Biochemist: The target is a bacterial DUF1858 domain-containing protein: MTVLEVIHRHRKTETVFRKYDEQAGVCICCQALFETLEEVAGKYNLSLEGLLLELEAVASPVHPV

The starting antibody Fv is: VH: QVQLVQSGAEVKKPGSSVKVSCKASGYISDDGVYSWVRQAPGQGLEYLGYIVPYFGVTNYNEKFKGRVTITADKSTSTAYMELSSLRSEDTAVYYCARTEMDVETDEEINVWGQGTMVTVSS VL: DVVMTQSPLSLPVTLGQPASISCRSSQSLLNSDGYNRLNWFQQRPGQSPRRLIYKGSNRASGVPDRFSGSGSGTDFTLKISRVEAEDVGVYYCMQTIGKRWTFGQGTKLEIK

Computed backbone of the complex, before any changes:
């Protein structure tokens, strides 16, 4: 899934990307909206496992927004 | 159903600018992607750029070297494409298209406007 | 730029017969999420383009099941199992893997 697809499915996941913006040094949604989570983690030197865990924690089966 | 309605045909002189509008209705999400594509008479399709109004993100085909500006007005559900410093080679039909995901069906929805003929002549 | 090459450029077909259009890319379109960033569009005479296939093989809503997409990486095929009169038009592949999205040259399908 791309960043856009993740946020589209679960709007609260946007807050996770904004949290990771500080570590990445960029606005992930601005720079990598159409990139996969694997590409984002590699490009900005983020923990893919950590990113996925936080995304899953906010991505409930109920659409929160 | 999603519909895109574009502004009417334009005749322009070389060196001027044109701004084409694309009004969307019937979409199910606010994070859709608006793309602009042109087609010169008898020719294939050429990508110009996109905007994602929800994020304020744009991307442009560098071939146009900053002559293309893509904007949107979320309050009117309208995307715009402006092409400056027009040349005769810019004579084409200009299309907008919108892509969004339908969460309920897990499908991508892609819809095109009717096209806007822009003729650049001296 | 990712170069998209279609074959054939002109495709005359007898009504009711199958048709096959090839699209090759200069780079792999397979993304790390396992989806190919490849679309197929149909443009009927005098009309706007219409998407038939996205992500390499997913048929868009409202597209008849006689249309199918296959292939992965650099080689893709659009098939029409039985050509109907309404299928006349130009077919384009398009990639969205690179920064600049690009189309193939188009394949003109005609009834002979």
């Amino acid at each position: 899934m791309t960043v856009l697809e993740v946020i589209h499915r679960h709007r609260k996941t946007e807050t996770v990307f904004r949290k990771y913006d500080e570590q990445a040094g960029v606005c992930i949604c601005c720079q990598a909206l159409f990139e996969t989570l694997e590409e984002v983690a590699g490009k900005y030197n983020l923990s893919l496992e950590g990113l996925l865990l936080e995304l899953e924690a906010v991505a409930s089966p109920v659409h929160p927004v | 159903q999603v519909q895109l309605v574009q502004s009417g045909a334009e005749v322009k002189k070389p060196g001027s600018s044109v701004k084409v509008s694309c009004k969307a209705s019937g979409y199910i999400s606010d994070d859709g992607v608006y793309s602009w594509v042109r087609q010169a008479p008898g020719q294939g399709l050429e990508y110009l750029g996109y905007i994602v109004p929800y994020f304020g993100v744009t991307n442009y085909n560098e071939k146009f070297k900053g002559r293309v500006t893509i904007t949107a007005d979320k309050s009117t559900s309208t995307a715009y494409m402006e092409l400056s410093s027009l040349r005769s080679e810019d004579t084409a039909v200009y299309y907008c298209a919108r892509t969004e995901m339908d969460v309920e069906t897990d499908e991508e929805i892609n819809v095109w406007g009717q096209g806007t003929m822009v003729t650049v002549s001296s | 730029d990712v170069v998209m090459t279609q074959s054939p450029l002109s495709l005359p077909v007898t009504l009711g017969q199958p048709a096959s259009i090839s699209c090759r890319s200069s780079q792999s379109l397979l993304n790390s999420d396992g989806y190919n960033r490849l679309n197929w569009f149909q443009q009927r005479p005098g009309q706007s383009p219409r998407r038939l296939i996205y992500k390499g093989s997913n048929r868009a809503s409202g597209v008849p099941d006689r249309f199918s997409g296959s292939g992965s990486g650099t080689d893709f095929t659009l098939k029409i199992s039985r050509v109907e009169a309404e299928d006349v038009g130009v077919y384009y592949c398009m990639q969205t893997i690179g920064k600049r999205w690009t189309f193939g040259q188009g394949t003109k399908l005609e009834i002979k």

Structural biologist: All structures and binding outcomes here are computed predictions, not measurements.

Biochemist: Numbering each chain sequentially, what comes of D to G at heavy position 31 with K to L at light position 55?

Structural biologist: Predicted affinity decreases sharply. Heavy D31 lay against target L4, hydrogen-bonded to H8 and paired with R11, while light K55 paired with target E5. Neither replacement can form a salt bridge, a likely cost, though the variant cannot be placed reliably.

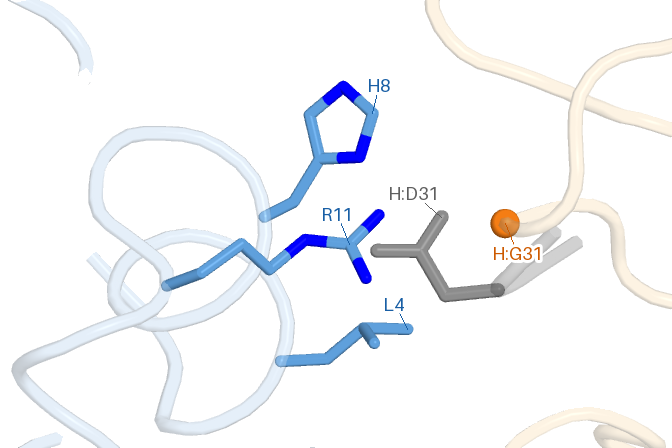
Heavy D to G at position 31, overlaid on the earlier pose near target L4, H8 and R11, with the old side chain gray, the new orange and target residues blue. Each close-up shows one of several predicted models, with close polar atoms joined by dashes; a bond that most other predictions lack is treated as absent in the text.

Biochemist: How about S to T at heavy position 29 with F to M at heavy 55?

Structural biologist: That comes out behind the start in the prediction, with no dependable pose. Heavy S29 only grazed the target, whereas F55 rested on target L4, I7, C29 and L33. That hydrophobic patch may prefer a ring, but the mutations are not separated.

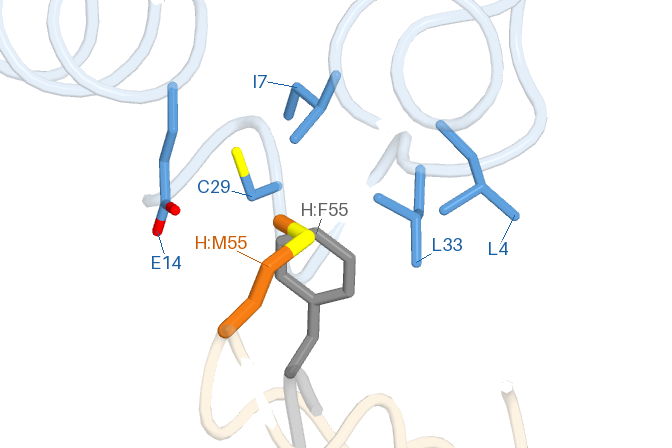
Heavy F to M at position 55, with target L4, I7, E14, C29 and L33.

Biochemist: And Y to V at heavy position 50 alone?

Structural biologist: Predicted affinity decreases greatly. The tyrosine leaned on target F34, and valine is probably too short to reach it, although the new arrangement is uncertain.

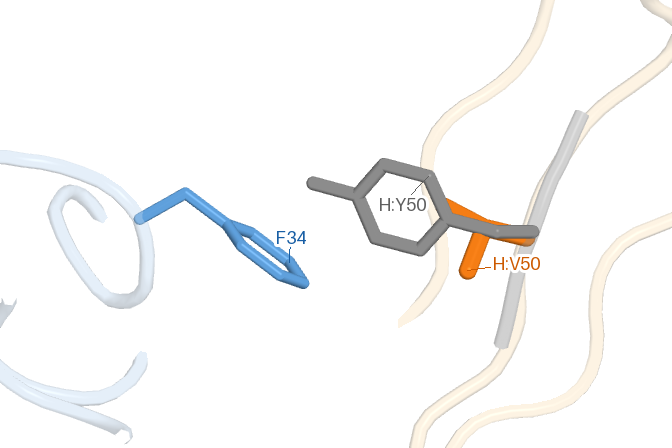
Heavy Y to V at position 50, overlaid on the earlier pose beside target F34.

Biochemist: What about D to S at heavy position 31 with D to R at heavy 106?

Structural biologist: It falls behind in the prediction. The aspartates formed salt bridges with target R11 and R9, respectively. No clear pose emerges, but both negative charges are gone, and the new arginine might repel target R9.

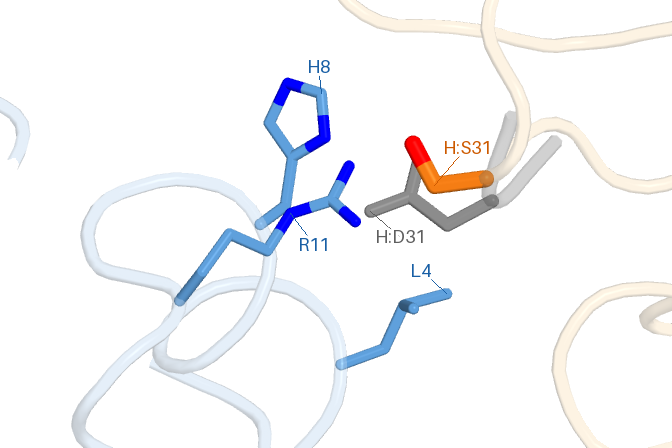
Heavy D to S at position 31, overlaid on the earlier pose near target L4, H8 and R11.

Biochemist: What does D to Q at heavy position 30 do?

Structural biologist: It brings a large decrease in predicted affinity and leaves the pose unresolved. Glutamine is polar but neutral, so the aspartate's salt bridge with target R11 appears important.

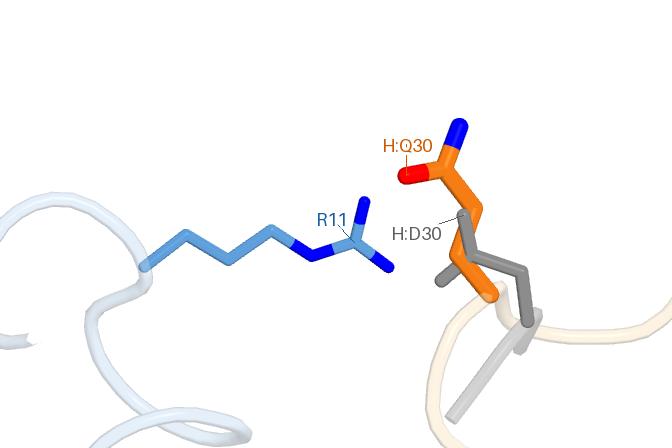
Heavy D to Q at position 30, with target R11.

Biochemist: Take D to F at heavy position 31 with M to F at heavy 101.

Structural biologist: Predicted affinity increases, making this the best design so far, and both mutations carry forward. Heavy F31 gives up the aspartate's polar bonds but still covers target L4, H8 and R11, and adds I7. Heavy F101 keeps contact with target E5 and R9 and a backbone hydrogen bond to H8. Extra hydrophobic contact may outweigh the lost salt bridge, but this design cannot credit either mutation alone.

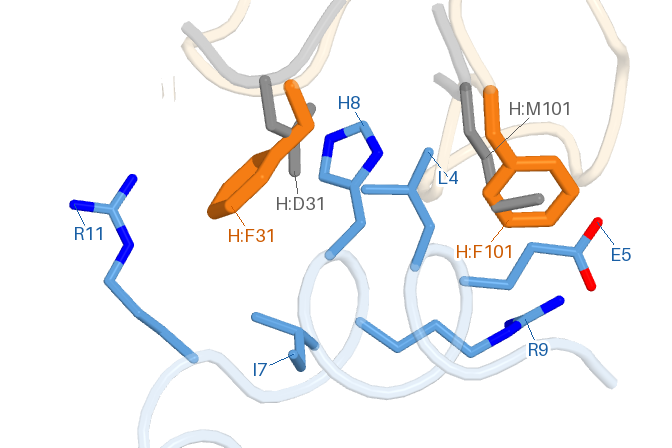
Heavy D to F at position 31 and M to F at 101, with target L4, E5, I7, H8, R9 and R11.

Biochemist: From there, F to N at heavy position 31 and F to K at heavy 101?

Structural biologist: The pair comes out far behind in the prediction, without a trustworthy pose. Both rings lay along the target helix running through L4 and R9, and polar replacements presumably cover it less well.

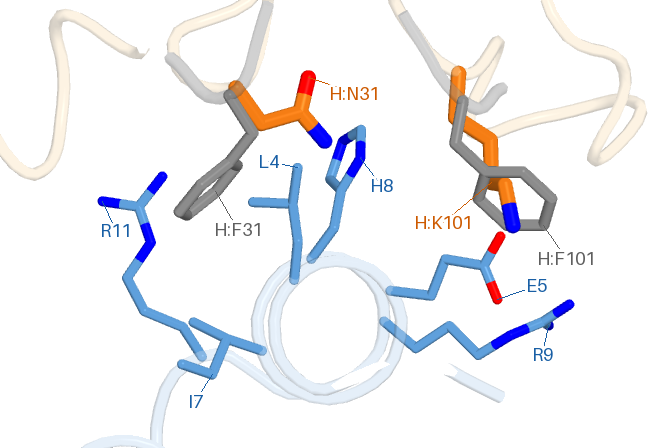
Heavy F to N at position 31 and F to K at 101, overlaid on the earlier pose near target L4, E5, I7, H8, R9 and R11.

Biochemist: How does D to I at light position 33 fare?

Structural biologist: Predicted affinity is essentially unchanged, so aspartate stays. Isoleucine keeps the contact with target T36 and adds E38. Despite that and several shifts elsewhere, neither the charge nor the added packing seems decisive.

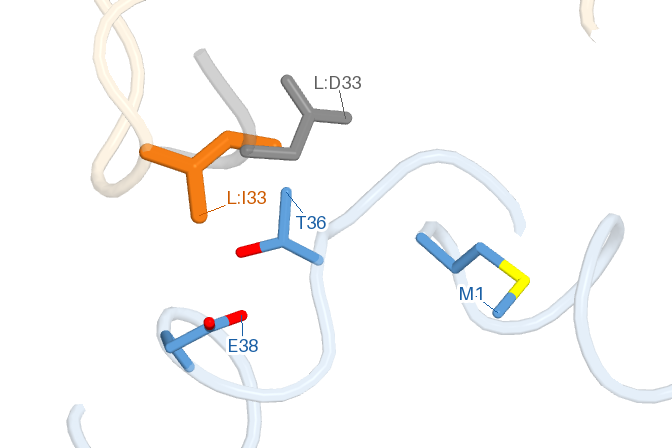
Light D to I at position 33, with target M1, T36 and E38.

Biochemist: And F to T at heavy position 31 with E to T at heavy 100?

Structural biologist: Predicted affinity decreases steeply, and the placement becomes unreliable. Threonine probably cannot span target L4, I7, H8 and R11 as the ring did. Heavy E100 only brushed target H8, but its replacement could contribute too.

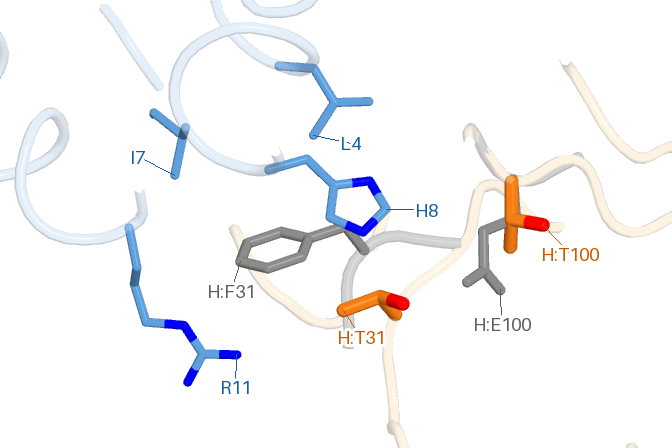
Heavy F to T at position 31 and E to T at 100, overlaid on the earlier pose near target L4, I7, H8 and R11.

Biochemist: What about E to G at heavy position 100 with S to D at light position 32?

Structural biologist: The prediction puts it far behind, with no settled pose. Light S32 hydrogen-bonded to target T36, and aspartate there could be repelled by target E38 and E39. Glycine might also loosen the heavy loop beside target H8.

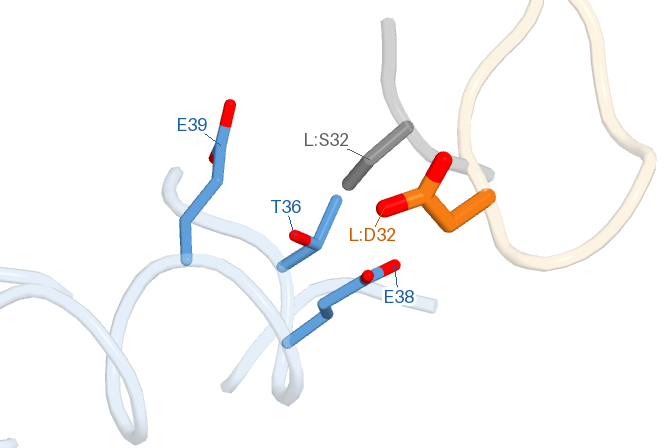
Light S to D at position 32, with target T36, E38 and E39.

Biochemist: What happens with K to G at light position 99?

Structural biologist: Predicted affinity increases greatly, and this becomes the best design so far. Lysine hardly reached target Q31, and glycine only skims target F34, while heavy F55 regains target L4. Those contacts do not explain so large a gain. Removing the long side chain may let the loop settle more comfortably.

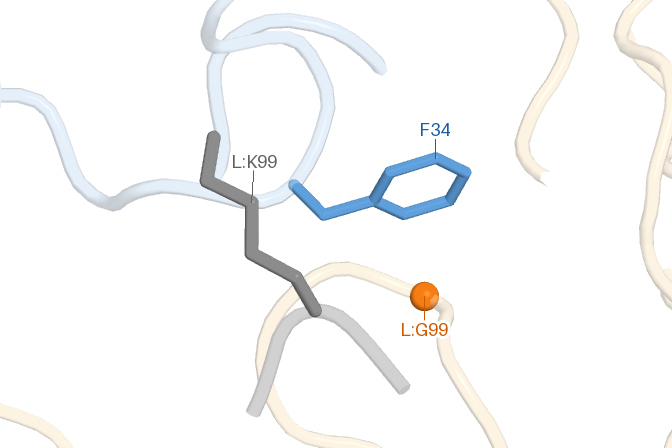
Light K to G at position 99 near target F34, with the old binder overlaid on the new pose.

Biochemist: With that glycine kept, F to L at heavy position 31?

Structural biologist: The two are about level in the prediction, and phenylalanine stays. Leucine loses target L4 but holds I7, H8 and R11, which suggests that a sizeable hydrophobic side chain suffices without being aromatic.

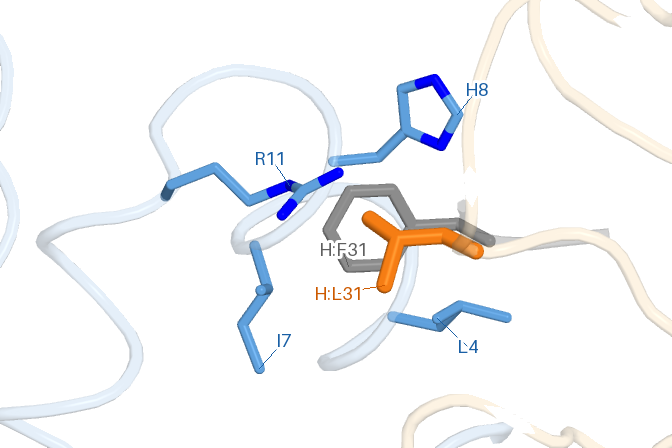
Heavy F to L at position 31, with target L4, I7, H8 and R11.

Biochemist: And F to M at heavy position 101, the starting residue?

Structural biologist: It comes out ahead in the prediction and becomes the best design so far. Methionine keeps target E5 but loses R9 and the backbone bond to H8, while heavy E100 now rests against target H8. A flexible side chain may give its neighbor room. This also suggests that heavy F31 drove the earlier paired gain.

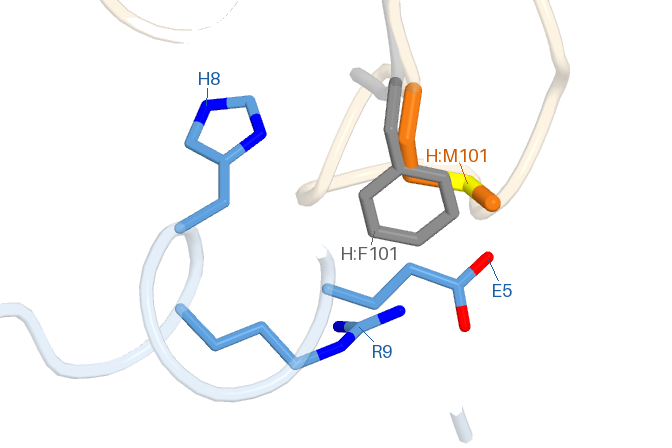
Heavy F to M at position 101, with target E5, H8 and R9.

Biochemist: How about E to T at heavy position 100 with V to Y at heavy 103?

Structural biologist: Predicted affinity decreases. Tyrosine meets target H8 and R9 as valine did, but threonine scarcely reaches H8. Heavy S29 and light R37 also lose their hydrogen bonds to target H8 and F34, respectively, so either mutation may disturb the wider fit.

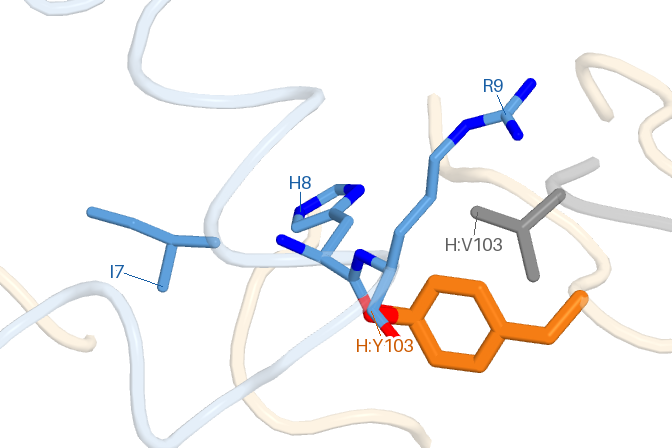
Heavy V to Y at position 103, with target I7, H8 and R9.

Biochemist: What does V to N at heavy position 57 give?

Structural biologist: A decrease in predicted affinity. Valine sat against target C30 and L33. Asparagine keeps C30 and hydrogen-bonds to the target backbone at C29 and C30, but loses L33. The new bonds apparently do not repay the lost hydrophobic contact and the cost of stripping water from an amide.

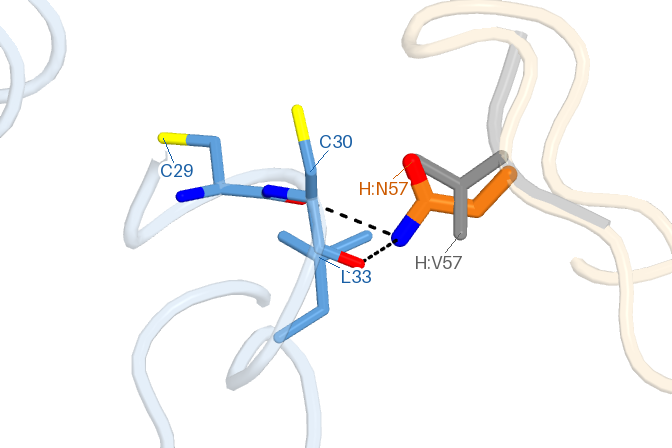
Heavy V to N at position 57, with target C29, C30 and L33.

Biochemist: Take S to H at heavy position 29 with M to Q at heavy 101.

Structural biologist: That lands far behind in the prediction. Histidine touches target H8 without serine's hydrogen bond, and glutamine trades packing against target E5 for a backbone bond to H8. Heavy E100 loses target H8, and light R37 loses target F34 and E39, suggesting that the disturbance spreads across both chains.

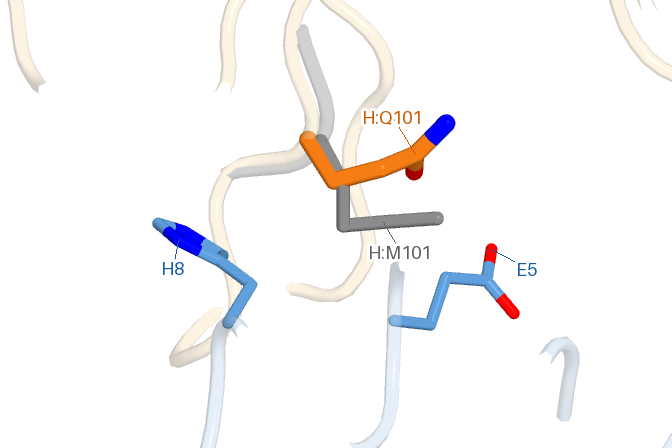
Heavy M to Q at position 101, with target E5 and H8.

Biochemist: And S to G at light position 32?

Structural biologist: Predicted affinity holds about steady, so serine remains. Its hydrogen bond to target T36 gives way to a backbone bond with target E39, plausibly an even exchange.

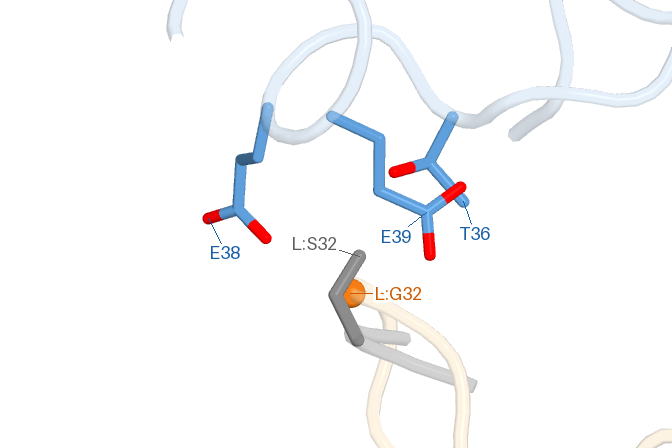
Light S to G at position 32, with target T36, E38 and E39.

Biochemist: What about V to L at heavy position 33 with G to I at light position 99?

Structural biologist: Predicted affinity decreases sharply. Leucine still meets target F34, but isoleucine finds no lasting contact. Heavy S29 and E100 lose their interactions with target H8, and light R37 its salt bridge with target E39. Added bulk at either site may shift the binder.

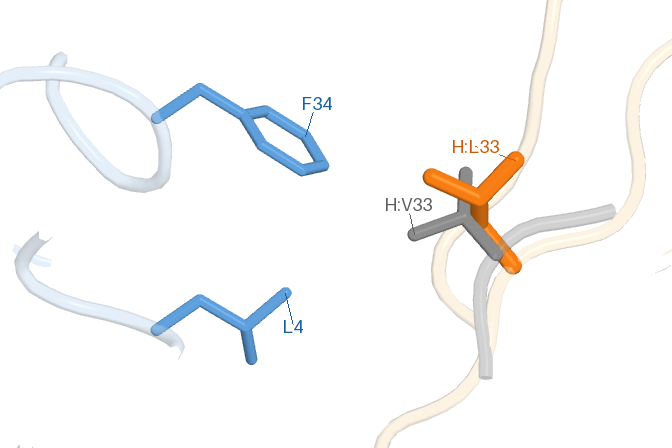
Heavy V to L at position 33, with target L4 and F34.

Biochemist: Which design is best overall?

Structural biologist: The one with D to F at heavy position 31 and K to G at light position 99. It comes out far ahead of the start in the prediction, with a confidently modeled interface: VH: QVQLVQSGAEVKKPGSSVKVSCKASGYISDFGVYSWVRQAPGQGLEYLGYIVPYFGVTNYNEKFKGRVTITADKSTSTAYMELSSLRSEDTAVYYCARTEMDVETDEEINVWGQGTMVTVSS VL: DVVMTQSPLSLPVTLGQPASISCRSSQSLLNSDGYNRLNWFQQRPGQSPRRLIYKGSNRASGVPDRFSGSGSGTDFTLKISRVEAEDVGVYYCMQTIGGRWTFGQGTKLEIK

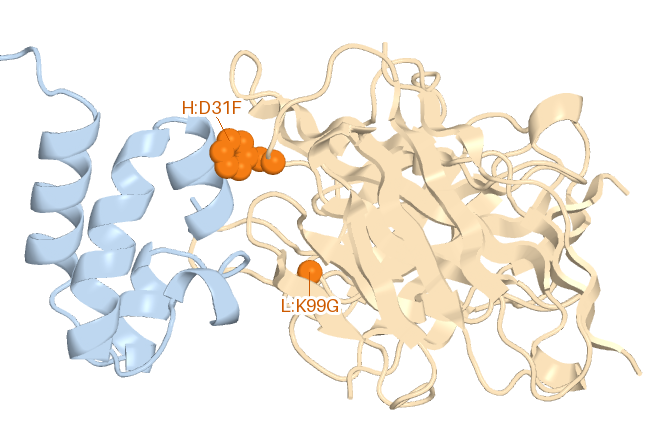
The final complex, with the target pale blue, the binder pale orange and side chains that differ from the start as orange spheres.

Biochemist: So what does this target want from a binder?

Structural biologist: The predictions favor a hydrophobic center with polar partners around it. Heavy 31 suits phenylalanine or leucine against target I7, H8 and R11. Heavy V33, Y50 and V52 surround target F34, while heavy F55 and V57 cover the patch around target L33. Heavy 101 prefers methionine to phenylalanine beside target E5, and light 99 prefers glycine to lysine.

Around that center, heavy D30 and D106 pair with target R11 and R9, heavy S29, E100 and V103 meet target H8, and light R37 holds target E39 and the F34 backbone. Light 32 tolerates glycine, and light 33 isoleucine.

The predictions disfavor neutralizing heavy D30, shrinking heavy Y50 or making heavy V57 polar. Less certainly, since these mutations come in pairs, they discourage small or polar replacements at heavy 31, an acid at light 32, and extra bulk at heavy 33 or light 99.